Engineer: Our target is small ribosomal subunit protein bS6 from a Nitrospirota bacterium, and the site spans several strands and their neighbouring loops. The binder is a nanobody, and both chains are numbered sequentially.

Target: MPQDYETLYIIKADLPDEDIDKEIESITKLVEPEEGASIIELNKWGKKRLAYSIKKQRYGFYVLLRFTAGSDVPGKLTRHFRFNENILKGIVVIYDHAAGREIEVVEKKPVTPAPAEESKSADTSNNEA

Starting nanobody: QVQLQESGGGLVQPGGSLRLSCAASGDVSQILIMGWYRQSPGKQRELVATIYFNGSTRHVYSVKGRFTISRENAKNAWYLQMNSLKPEDTGVYYCHAILGGLLESWGQGTQVTVSS

How do they meet?

Analyst: CDR1 lies against target W45, A51 and Y62, CDR2 reaches target E6, W45 and Y95, and CDR3 rests on target L8, I10 and I91. All structures and binding effects here are computed, with none checked by experiment.

Engineer: Is F53H with H59Y affinity-enhancing, affinity-reducing or affinity-neutral?

Analyst: Affinity-enhancing, by prediction. Binder H53 gives up the phenylalanine's packing on target W45 and K48, and position 59 has no stable contact before or after. The pose shifts and binder R58 gains packing on target R66, but the contacts don't clearly explain the improvement. This mutant becomes the incumbent, the best design so far and the base for further substitutions.

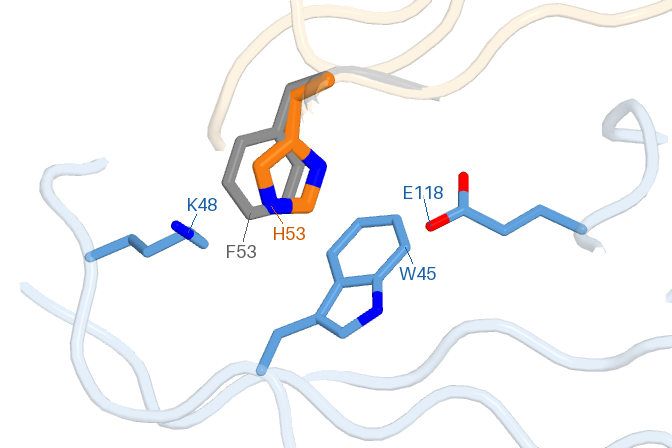
F53H near target W45 and K48, with the old side chain gray, the new one orange and target residues blue. Each close-up shows one of several predicted models, with close polar atoms joined by dashes; the discussion ignores those that don't recur across predictions.

Engineer: Does T50Y with S56Y undermine what the incumbent does well?

Analyst: Yes, it undermines predicted binding. Binder T50 has no lasting contact, whereas Y50 hydrogen-bonds to target E6; binder Y56 loses the serine's faint touch on target E117. The nanobody sits differently, which may cost more than the new bond provides.

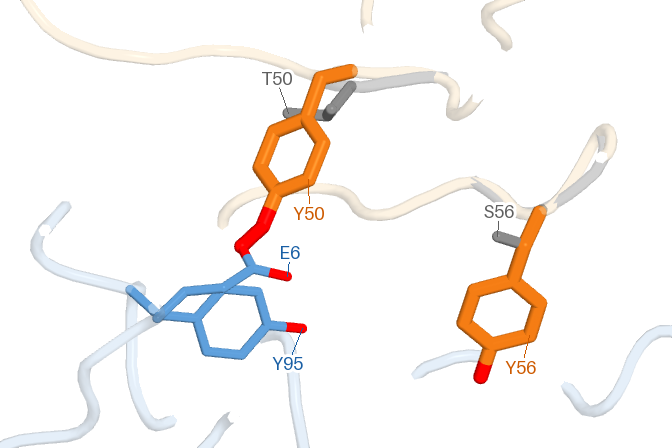
T50Y and S56Y with target E6 and Y95, the old binder overlaid on the new pose.

Engineer: Is the Y52I, G101P mutant a stronger binder?

Analyst: No, it is predicted to be far weaker, with no reliable placement. In the incumbent, binder Y52 hydrogen-bonds to target E6 and packs against target W45, while binder G101's backbone bonds to target Y52 and Y62. Isoleucine lacks the hydroxyl and proline constrains the backbone, so either could be responsible.

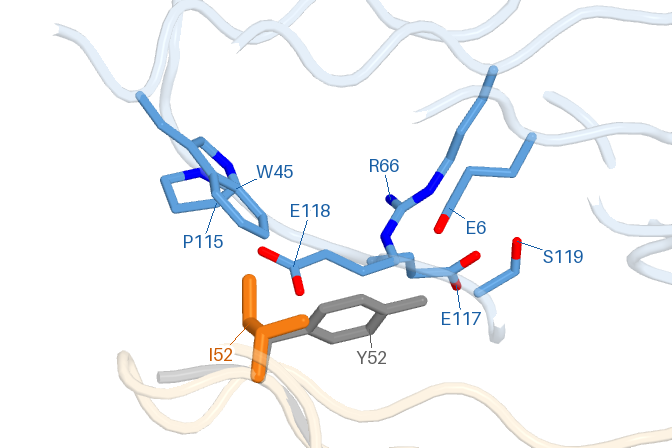
Y52I overlaid on the earlier pose, with target E6, W45 and R66.

Engineer: What is the impact of L32K with E104Y on binding strength?

Analyst: Modelled strength decreases sharply, and no convincing complex emerges. Binder L32 normally leans on target Y62, while binder E104 has no regular partner. A charged lysine may suit that aromatic surface poorly, though its effect isn't isolated.

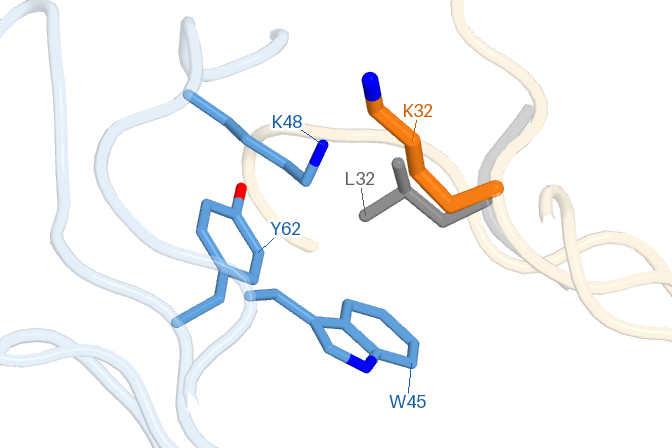
L32K overlaid on the earlier pose, with target W45, K48 and Y62.

Engineer: True or false: with L32N and M34E, the nanobody no longer binds as well as the incumbent.

Analyst: True, it is expected to bind far less well, and its placement is uncertain. Polar asparagine replaces the leucine against target Y62. Binder M34 makes no consistent target contact, so a charge there might instead disturb the nanobody's fold.

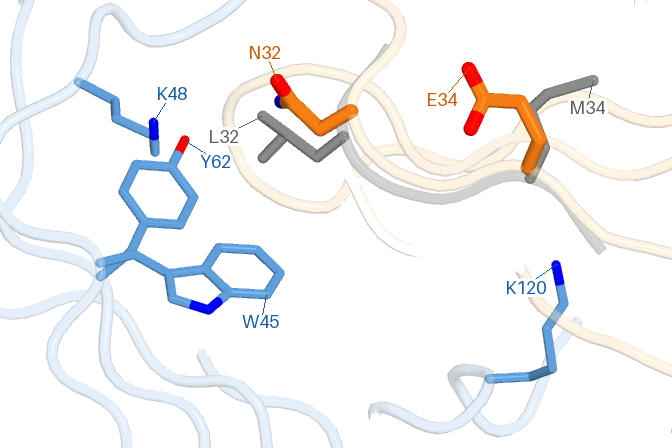
L32N and M34E overlaid on the earlier pose, with target W45 and Y62.

Engineer: Good or bad for binding: Y52F with R58H?

Analyst: Very bad, in the predictions, leaving no dependable pose. Binder Y52 hydrogen-bonds to target E6, and binder R58 forms a salt bridge with it while lying against target R66 and Y95. Removing both the hydroxyl and the arginine plausibly leaves that glutamate without partners.

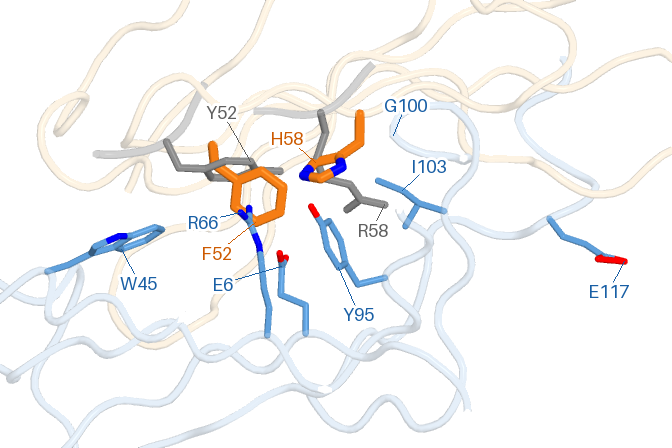
Y52F and R58H with target E6, W45, R66 and Y95.

Engineer: How would you categorise L32G with G35L?

Analyst: As affinity-reducing in the model. Binder G32 loses the leucine's contact with target Y62, and position 35 engages the target in neither form. A shifted pose adds a backbone hydrogen bond between binder L102 and target K89, apparently too little to compensate.

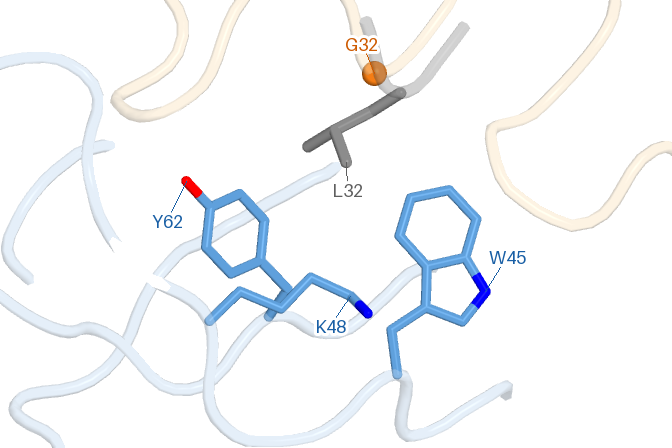
L32G with target W45, K48 and Y62.

Engineer: Does G100V with G101N undermine the incumbent's strengths?

Analyst: No, it is predicted to build on them. The glycines offer backbone hydrogen bonds to target A51, Y52 and Y62. Now binder V100 packs against target A51 and makes a backbone bond to Y62. Binder N101 nestles against target L50, A51 and Y52, hydrogen-bonds to the backbone of the latter two, and adds a backbone bond to K89.

As the pose shifts, binder I98 meets target I91 and binder Q30 leaves target A51. The added side chains probably fit this target loop more closely. Both carry forward in the new incumbent.

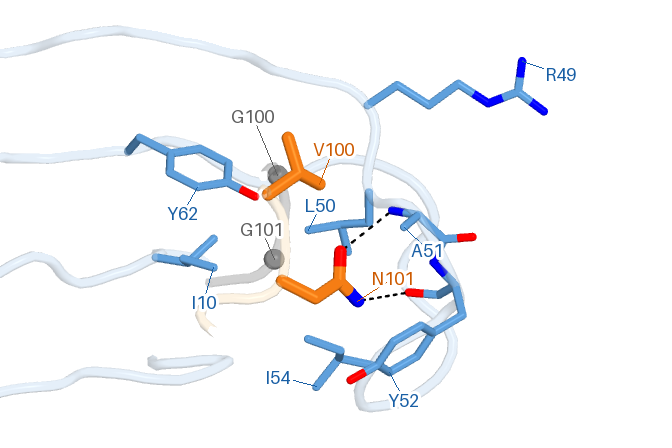
G100V and G101N with target L50, A51, Y52 and Y62.

Engineer: Does Y52W with R58Q make a stronger binder?

Analyst: No, a much weaker one by prediction, without a trustworthy pose. Binder Y52 bonds to target E6 and packs against W45 and L64; bulkier tryptophan lacks its hydroxyl. Glutamine may also fail to reproduce binder R58's contacts with target R66 and Y95.

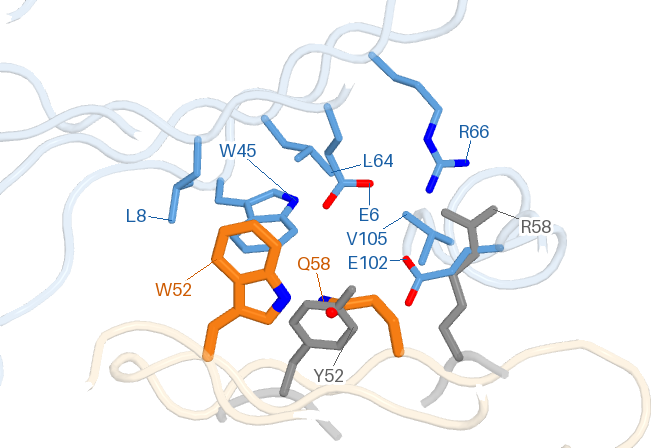
Y52W and R58Q with target E6, W45, L64 and R66.

Engineer: Identify the impact of V100Y with L102M.

Analyst: Computed binding strength falls steeply, and the model cannot place the nanobody with confidence. Binder V100 sits against target A51, and binder L102 against target L8, I10, K89, G90 and I91. Tyrosine may crowd the loop, or flexible methionine may fit that largely hydrophobic patch less well.

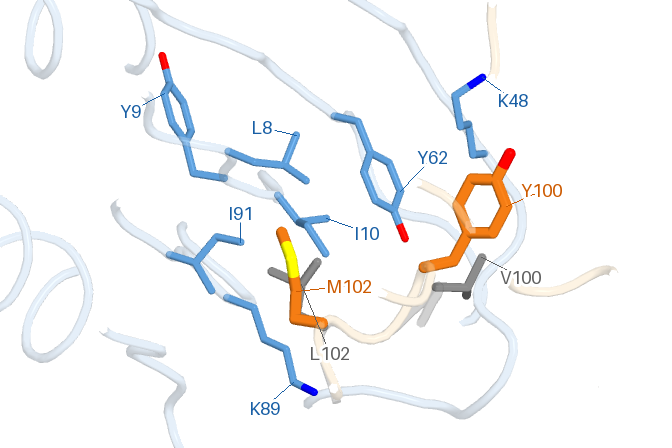
V100Y and L102M with target L8, I10, Y62 and I91.

Engineer: True or false: L103D with E104Q leaves binding weaker than the incumbent's.

Analyst: False; predicted binding is far better now. Binder L103 only packs against target Y52, whereas D103 hydrogen-bonds to it and forms a salt bridge with target K89. Binder Q104 grazes target I91, D123 and N126, where E104 has no persistent contact. The pose adjusts, bringing binder Q30 back to target A51 and binder V60 onto target Y95.

The charge pairing is a plausible explanation, though the substitutions aren't tested separately. This mutant becomes the incumbent.

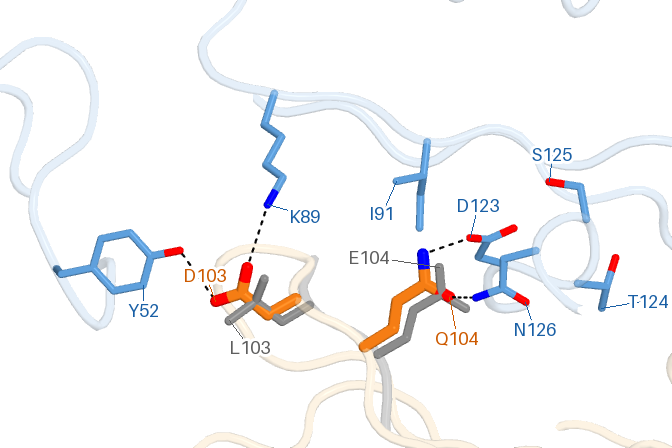
L103D and E104Q with target Y52, K89, I91, D123 and N126.

Engineer: Is T50D with N101T good or bad for binding?

Analyst: Very bad, as modelled, and the pose changes. Binder T101 keeps packing on target Y52 and the backbone bond to K89, but loses asparagine's bonds to the target backbone and its packing on L50, A51 and I54. Binder D50 loses a light touch on target Y95. Threonine may be too short to span the loop, though the new charge could also matter.

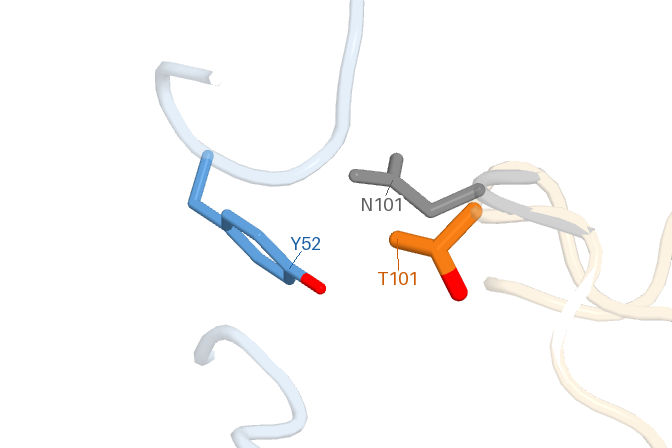
N101T with target Y52, the old binder overlaid on the new pose.

Engineer: Categorise Y59Q with D103H: enhancing, reducing or neutral?

Analyst: Reducing, for predicted affinity. Binder Q59 keeps the backbone bond to target Y95. Binder H103 still hydrogen-bonds to target Y52 but loses the salt bridge to K89, suggesting that the negative charge matters. The shifted pose also gives binder R58 a salt bridge with target E41, while costing other contacts with target A51 and Y95.

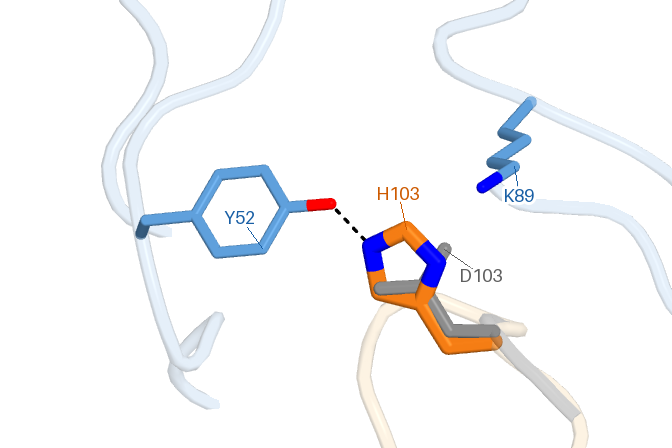
D103H with target Y52 and K89.

Engineer: Does Y52H with R58P undermine the incumbent?

Analyst: Yes, expected binding is weaker. Binder H52 retains tyrosine's bond to target E6 and its packing on W45 and L64. Binder P58 still touches target Y95, but loses arginine's backbone bond there, its packing on R66 and its salt bridge with E6. That points toward position 58 without proving it.

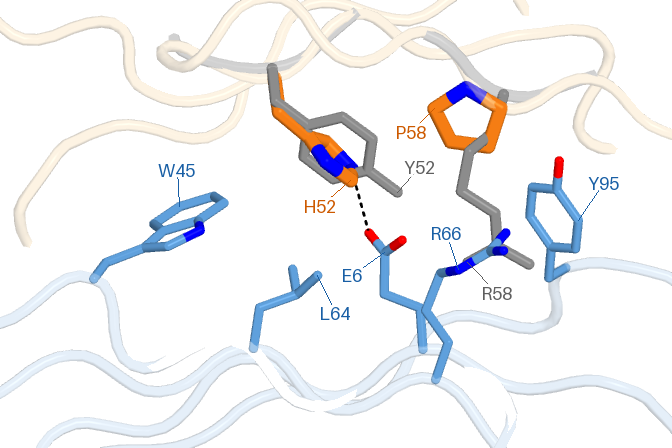
Y52H and R58P with target E6, W45, L64, R66 and Y95, the old binder overlaid on the new pose.

Engineer: Is the S56R, Y59T mutant a stronger binder?

Analyst: No, it is predicted to bind about as well. Unlike the unengaged serine, binder R56 forms a salt bridge with target E41 and touches A129, though it approaches the target's positive R66. Binder positions 58, 59 and 60 each lose an interaction with target Y95. Gains and losses may cancel, and the incumbent stays.

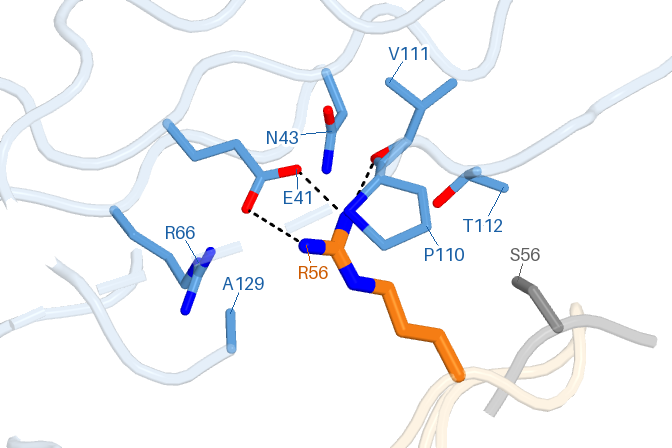
S56R with target E41, R66 and A129.

Engineer: Which design is best overall?

Analyst: The one carrying F53H, H59Y, G100V, G101N, L103D and E104Q. It is predicted to bind far better than the start, with a confidently modelled interface.

Its sequence: QVQLQESGGGLVQPGGSLRLSCAASGDVSQILIMGWYRQSPGKQRELVATIYHNGSTRYVYSVKGRFTISRENAKNAWYLQMNSLKPEDTGVYYCHAILVNLDQSWGQGTQVTVSS

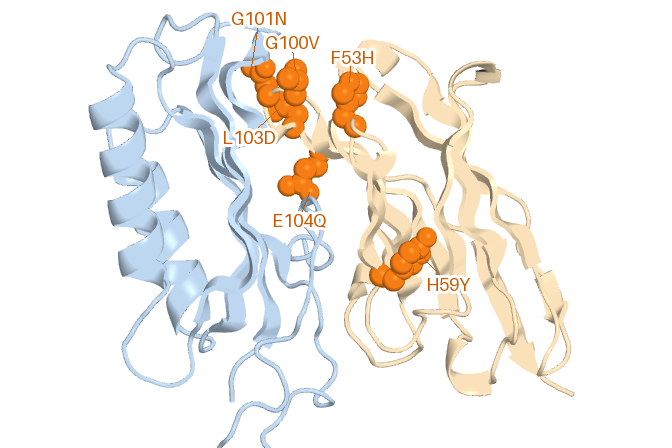
The final complex, with the target pale blue, the binder pale orange and substituted side chains as orange spheres.

Engineer: What does this target want from a binder?

Analyst: The predictions favor a CDR3 with compact valine at 100 against target A51 and Y62, asparagine at 101 bonding to the target's loop backbone, leucine at 102 on target L8, I10 and I91, and aspartate at 103 pairing with target K89 and Y52. Elsewhere they favor hydrophobic binder L32 against target W45 and Y62, with a hydrogen-bonding aromatic at binder 52 and arginine at 58 both engaging target E6.

Because the substitutions come in pairs, these individual preferences are inferences. The predictions disfavor mutants that put glycine or polar residues at binder 32, replace binder Y52 and R58 together, bring a bulky ring to 100, put proline or threonine at 101, or remove the negative charge at 103.